Designing a minibinder for a DUF4156 domain-containing protein

The binder covers a surface of the target, a DUF4156 domain-containing protein, made mostly of β-strands. This surface offers a hydrophobic patch, nearby aromatic and positively charged side chains, and a strand edge open to backbone hydrogen bonds.

Target sequence: MKFLLVLILILLTGCASRTPDPSPNAIFGKPPHLWSGQKMLTQSPEACARKGVEVLKSLSFIGVVKNGNYVYGTLLANRAAVKCIPNGSDTFVYAAVAGPDVKQVERLRNEIVWRL

Starting binder, 88 residues: DEEEEDDEDVDEEAVQEVLDAVMKKLDKAIKKLKDPNATIEIDVKVPESIVGSSRFLLELMDAIGDEPKEKAPGYKGPIKITMHKVKN

Co-folded model of the target and the binder:
């Protein structure tokens, strides 16, 4: 898989548009920082997860996947996840960002939590 | 039959050891919380073989997401994890 991604990057030499983000192993030359945040929402867990998709996309994350109530995506070297956990009539939403630049990690985590 | 297996299993034992270490530190920090908005800061050593793995990062994010809900449902502050690469 990693080797296939390298081959895809080579093929994209002819395309001016930037390649899809490379594998996480190729980007993370530095130890990542992980910062989380959480919130209580009155939305259902399903509505929370759909909002998570919208939030990540609004911040230009790509490869956004919703797997039930767990949503994740990629922005350059950053990974983000949003998890919507049922809590009675409320939803506990958890968001985290991991990446090599702590200032970007903090900024993205703040933006995600504020928009949820 | 390819020379490269990019589907190499992440060392699950190493992943579990790091998860356990983080959760142990998180449990201690939660028990000592006085301010539900306080920052919990965790430093953890992560083997080089797993530190860049998306699987590891997603498993870590998933695991720490459940902990405040279960053990400190009023906690709203950030959890910050700084990872330090180690050779083993």
């Amino acid at each position: 898989m990693k080797f296939l991604l390298v081959l895809i990057l080579i093929l994209l030499t002819g395309c001016a548009s930037r390649t899809p983000d490379p594998s996480p192993n190729a980007i993370f030359g530095k130890p990542p920082h992980l910062w989380s945040g959480q919130k209580m929402l009155t939305q259902s867990p399903e509505a929370c997860a759909r909002k998570g998709v919208e939030v990540l996309k609004s911040l230009s994350f790509i490869g956004v996947v919703k797997n039930g109530n767990y949503v994740y995506g990629t922005l350059l070297a950053n990974r983000a996840a949003v998890k919507c956990i049922p809590n009675g009539s409320d939803t506990f939403v958890y968001a985290a960002v991991a990446g090599p630049d702590v200032k970007q990690v903090e900024r993205l985590r703040n933006e995600i939590v504020w928009r949820l | 039959d390819e020379e490269e297996e990019d589907d190499e299993d992440v060392d699950e034992e190493a992943v579990q050891e790091v998860l356990d270490a983080v959760m142990k530190k998180l449990d201690k920090a939660i028990k000592k919380l006085k301010d539900p908005n306080a920052t919990i800061e965790i430093d953890v050593k992560v083997p080089e073989s797993i530190v860049g793995s998306s699987r590891f990062l997603l498993e870590l994010m998933d695991a720490i997401g459940d902990e405040p809900k279960e053990k400190a449902p009023g906690y709203k502050g950030p959890i910050k994890i700084t990872m330090h690469k180690v050779k083993n």

At the start, the binder's second helix lies against the target's strands, with M61 touching target L34, R79, A81 and A96 to A98. The binder's second strand pairs through I79 and I81 with the backbone of target S36 and L34. All structures and binding effects here come from computation, not measurement.

1. Q: Would the G65N+M83Y variant bind better or worse than the starting design?
A: Far worse, by prediction. Binder G65, in the second helix, grazes target I85, F92 and Y94, while M83, in the second strand, rests on target P32 and L34. The variant cannot be placed reliably. Either larger side chain may crowd the interface, and neither is kept.

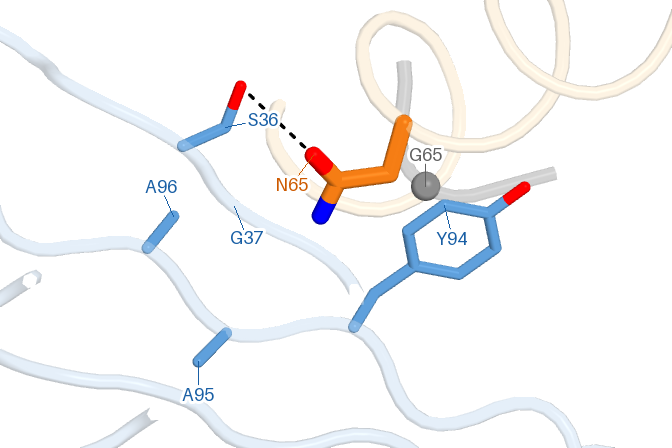
G65N, with the old residue in gray, the new one in orange, and target S36, G37 and Y94 to A96 in blue. Only one of the repeated predictions is pictured each time, with dashes for its possible hydrogen bonds; the description keeps to bonds found in a majority of the models.

2. Q: What consequence does L57R have for binding?
A: Predicted binding becomes much weaker. Binder L57, in the second helix, leans against target F28, and with arginine no convincing bound arrangement emerges. A long, charged side chain probably suits this nonpolar spot poorly, so leucine stays.

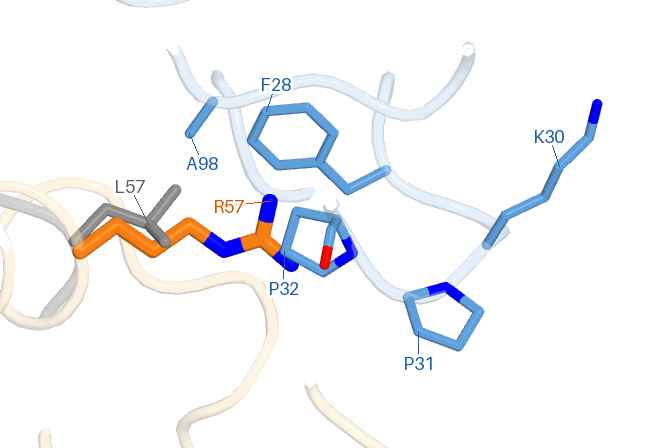
L57R laid onto the earlier design's pose, near target F28, P31, P32 and A98.

3. Q: Should I expect S54I+I79Y to leave binding intact, or change it?
A: Expect a large change for the worse. Binder S54, in the second helix, brushes target P24 and R79, and binder I79 pairs with target S36. The variant's position on the target is too uncertain to explain the loss, and both mutations are dropped.

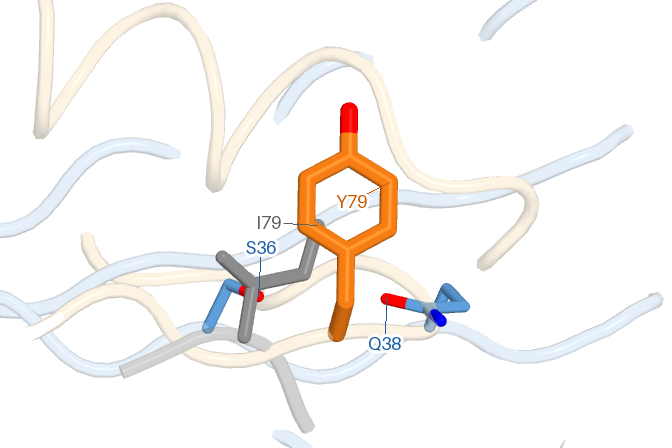
I79Y laid onto the earlier design's pose, beside target S36 and Q38.

4. Q: What does I64L+I79R do to affinity?
A: It sharply lowers predicted affinity. Binder L64 keeps the helix's contacts with target L34 and Y94, R79 keeps the pairing with target S36, and each adds an interaction with Y94. However, the binder shifts, and its K69 leaves target I85, N87 and F92, which may outweigh those gains. The starting design stands.

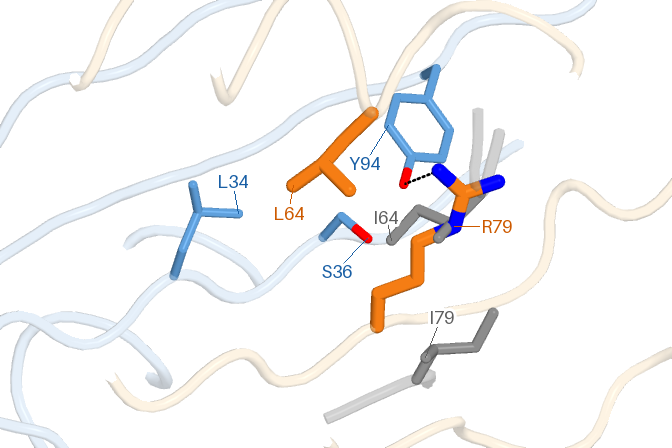
I64L+I79R with target L34, S36 and Y94.

5. Q: Will K69Y let the binder engage the target more strongly?
A: Yes, more strongly, as modelled. Binder K69, in the second helix, lies along target I85, N87 and F92, whereas tyrosine settles on F92 alone. An aromatic ring plausibly makes a better partner for that phenylalanine. Binder M61 and D66 also gain packing against target A80 and K83, respectively. K69Y is carried forward.

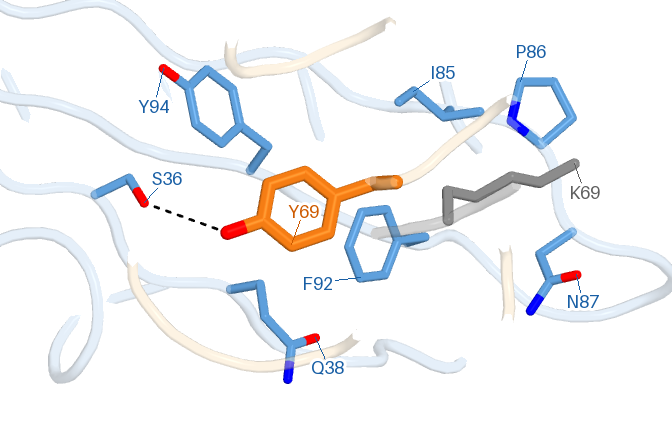
K69Y among target residues including I85, N87, F92 and Y94.

6. Q: Is binding worse or better with I64R+K85S?
A: Much worse in the prediction, so both are discarded. Binder I64 sits against target L34, but arginine finds no lasting partner. Binder position 85, in the second strand, only skims the target with either residue. Lost hydrophobic packing at 64 is a likely cause, though the pair does not isolate it.

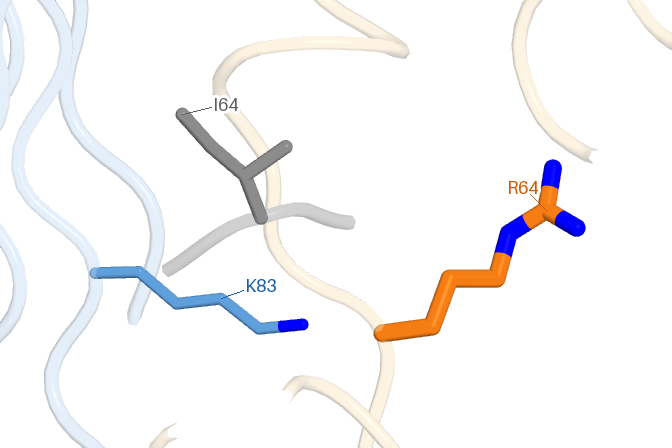
I64R near target K83, with the old binder laid onto the new pose.

7. Q: Would the V51P variant bind better or worse than the best design so far?
A: It is predicted to bind far worse. Binder V51, in a loop, touches target P32, and proline loses that contact. The binder moves, and its S54 gives up a hydrogen bond to target R79. Proline's restricted backbone may reshape the loop. Valine stays.

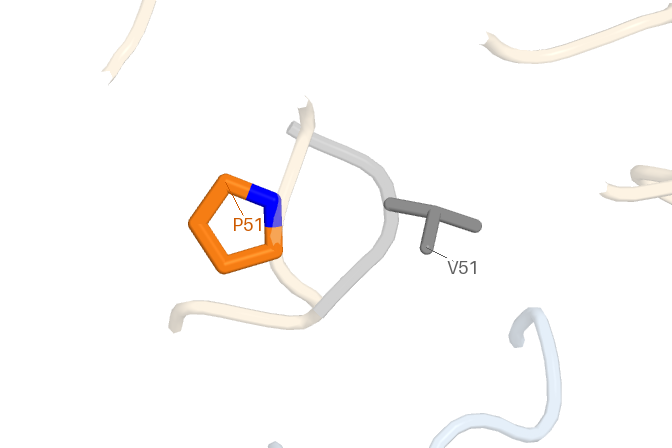
V51P, with the old binder laid onto the new pose and no target residue close enough to draw.

8. Q: What consequence does M61I+I64K have for binding?
A: Computed binding becomes weaker, and neither is kept. Binder I61 covers much the same patch as methionine but lacks its backbone hydrogen bond to target Y94. Binder K64 abandons target L34 and merely grazes K83. The helix also loses L58's contact with target Y72 as the binder shifts. Either mutation could be responsible.

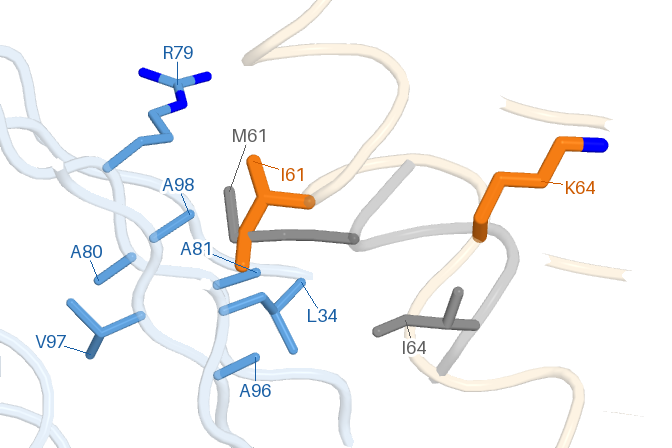
M61I+I64K with target L34, R79 to A81 and A96 to A98.

9. Q: Should I expect P78Y+I79F to leave binding intact, or change it?
A: Expect it to stay about the same. In the binder's loop, Y78 presses on target S36 and R109, which proline hardly reaches. Binder F79 preserves the backbone pairing with target S36 and adds packing there. The extra contacts bring no clear benefit, and the pair is not adopted.

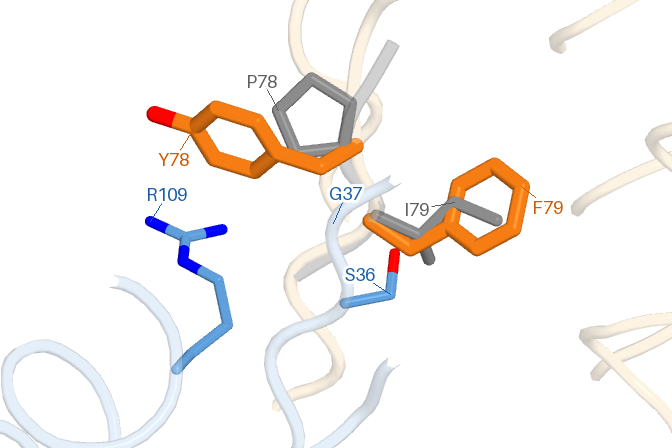
P78Y+I79F with target S36, G37 and R109.

10. Q: What does D66K+I81R do to affinity?
A: It greatly lowers predicted affinity. Binder D66, in the second helix, forms a salt bridge with target K83, and binder I81 pairs with target L34. The variant has no dependable placement. Repulsion between the new lysine and K83 is plausible, but I81R may contribute too. Both are dropped.

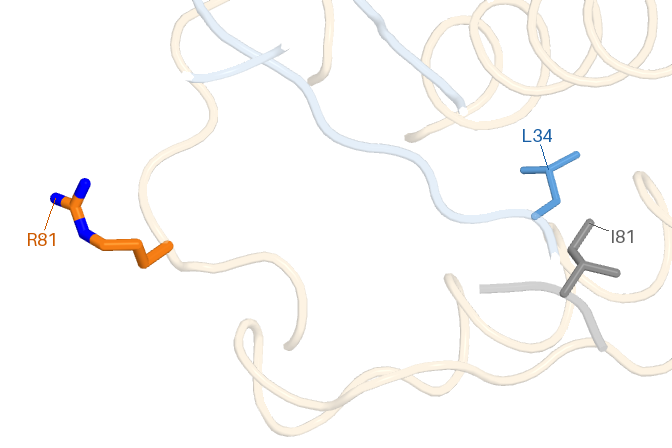
I81R laid onto the earlier design's pose, beside target L34.

11. Q: Will D66M let the binder engage the target more strongly?
A: No, less strongly, by prediction. Binder D66 both rests against target K83 and pairs with its charge, whereas neutral methionine makes only glancing contact. This single mutation suggests that the salt bridge matters, and aspartate stays.

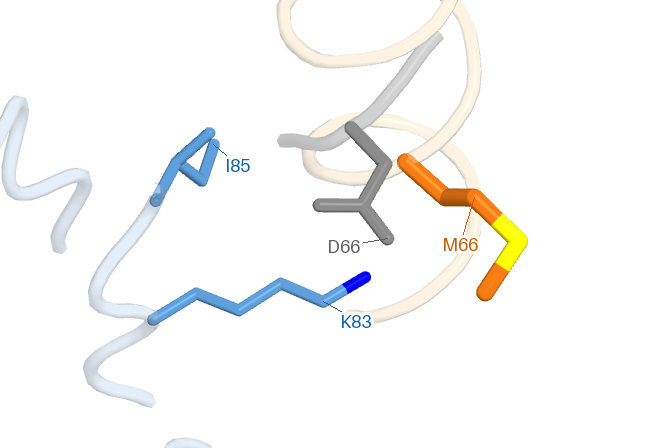
D66M with target K83 and I85.

12. Q: Is binding worse or better with D66P?
A: Far worse, as computed. Proline gains contact with target I85 and F92 but forfeits the K83 salt bridge, and binder M61 loses target V97. Proline may also distort the helix, which would explain a larger loss than with methionine. It is discarded.

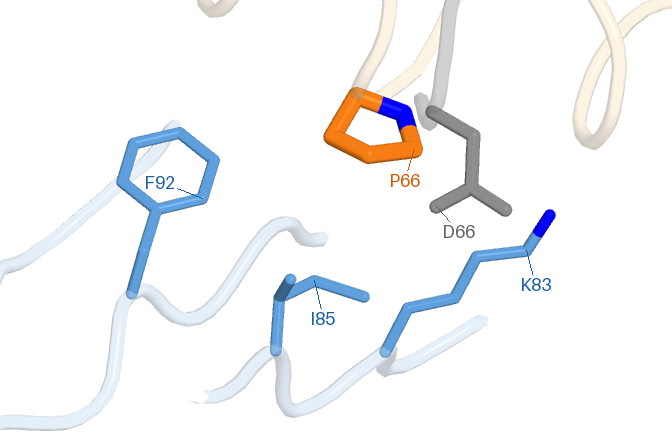
D66P with target K83, I85 and F92.

13. Q: Would the D1V+I81F variant bind better or worse than the best design so far?
A: Far worse in the prediction, so neither is kept. Binder position 1 has no stable target contact either way. Binder F81 retains the backbone pairing with target L34 and adds packing against it, while binder I64 loses touch with L34. The ring may displace its neighbour, although an effect of D1V cannot be excluded.

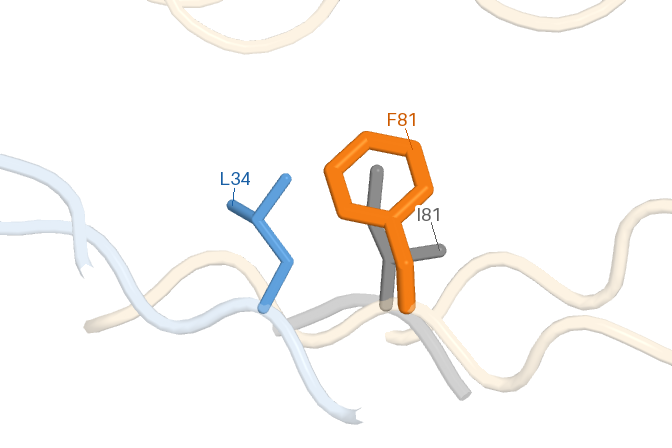
I81F beside target L34.

14. Q: What consequence does K80L have for binding?
A: Modelled binding becomes weaker. Both side chains at this strand position lie against target W35, which binder T39 and P78 now also reach. Meanwhile, binder M61 and D66 lose packing against target A80 and K83. This trade does not clearly explain the decline. Lysine stays.

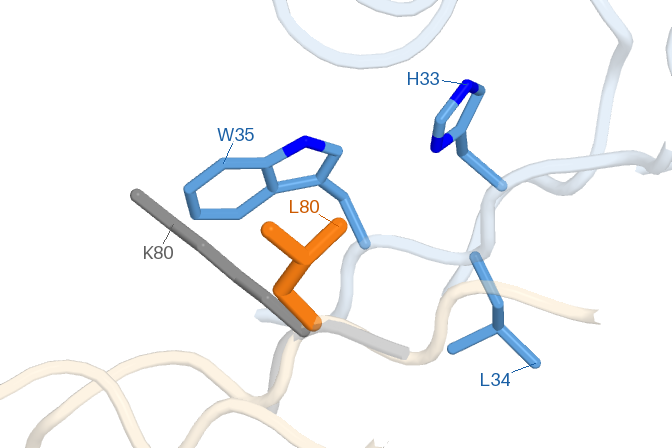
K80L with target H33, L34 and W35.

15. Q: Should I expect Y69F+I79V to leave binding intact, or change it?
A: Expect it to remain essentially intact. Binder F69 holds on to target F92 and also reaches I85 and N87, suggesting that the ring matters more here than the hydroxyl. Binder V79 maintains the backbone bonds to target S36. The best design so far is unchanged.

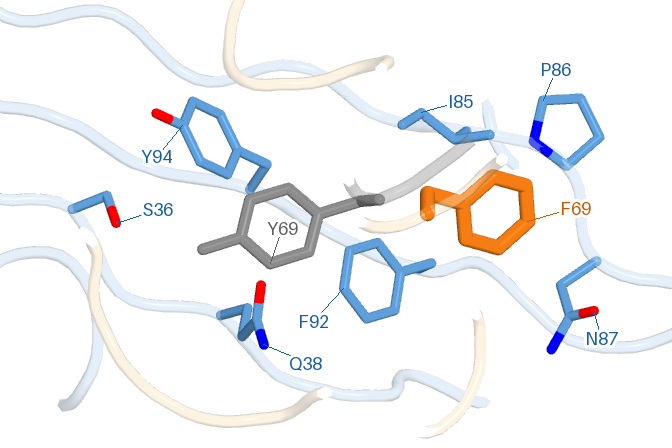
Y69F among target residues including I85, N87, F92 and Y94.

16. Q: What does L19V+E59S do to affinity?
A: It raises predicted affinity. Binder positions 19 and 59, in the first and second helices, make no persistent target contact before or after. Elsewhere, binder K85 gains a hydrogen bond to the backbone of target G29, and binder D66 loses packing against target K83. The contacts do not explain the gain. Both mutations are carried forward.

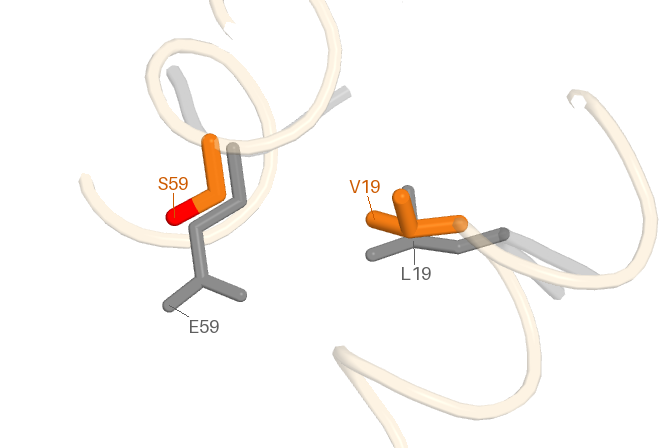
L19V+E59S, with no target residue close enough to draw.

17. Q: Will D1G+P68L let the binder engage the target more strongly?
A: Yes, it is predicted to. Binder position 1 still has no steady partner, but L68, in the second helix, reaches target F92 and Y94, which proline does not. The binder shifts, and its Y69 gains hydrogen bonds to target N87 and the P86 backbone. Leucine plausibly helps by covering aromatic surface and favoring a regular helix, though it is not tested alone. Both mutations are kept.

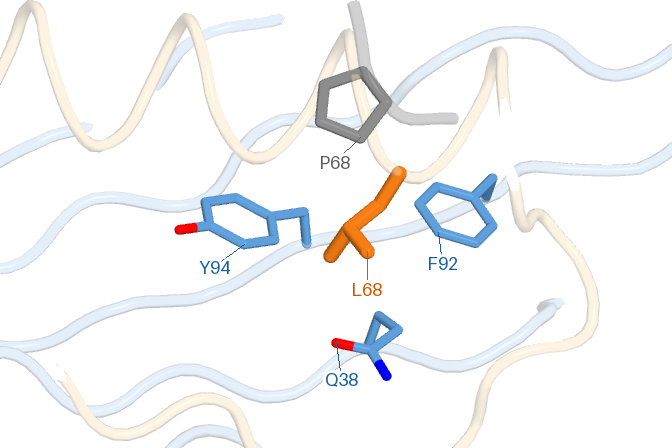
P68L with target Q38, F92 and Y94.

18. Q: Is binding worse or better with L57I+D62P?
A: Neither; predicted binding is about unchanged. Binder I57 keeps target A98 and adds F28. In the same helix, P62 still touches target Y70 and K83 but loses aspartate's salt bridge to K83. The binder shifts, bringing its I64 against target L34. Gains and losses may cancel, and the pair is not adopted.

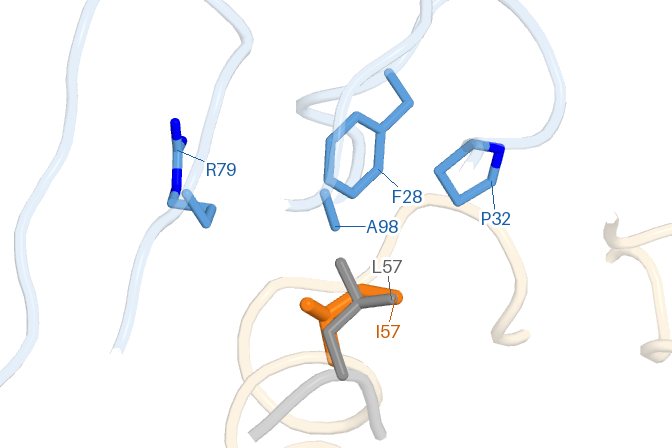
L57I with target F28, P32, R79 and A98.

The best design overall comes from round 17. It carries D1G+L19V+E59S+P68L+K69Y, has a confidently modelled interface, and is predicted to bind far better than the start.

Final binder: GEEEEDDEDVDEEAVQEVVDAVMKKLDKAIKKLKDPNATIEIDVKVPESIVGSSRFLLSLMDAIGDELYEKAPGYKGPIKITMHKVKN

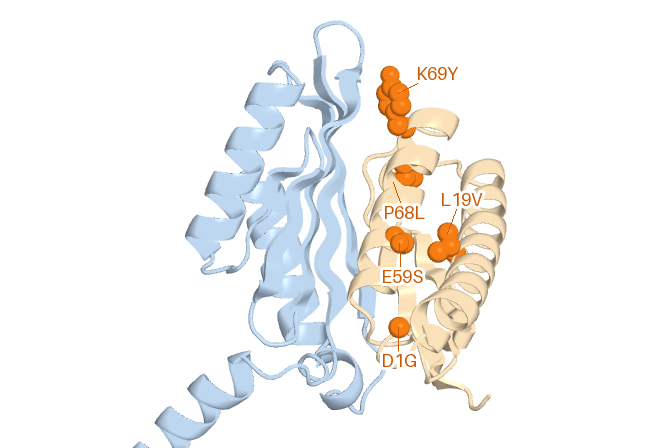
The final complex, with the target pale blue, the binder pale orange and side chains that differ from the start as orange spheres.

For this target, the predictions favor a helix with a hydrophobic face: binder L57 on target A98, L60 and M61 around target L34 and A96 to A98, and I64 and L68 on target Y94 and F92. They favor an aromatic ring at binder position 69, beside target F92, and aspartate at 66, opposite target K83. The salt bridge from binder D62 appears more dispensable, at least alongside L57I.

Along the strand edge, they favor backbone pairing from binder positions 79 and 81 to target S36 and L34, with binder K80 on target W35 and binder V51 and M83 on target P32. Position 79 accepts valine or phenylalanine in the pairs tried. The predictions argue against arginine at binder position 57, proline at 51 or 66, and leucine at 80. Positive charge at 64 and larger side chains at 81 also look unfavorable, though that evidence comes only from paired mutations.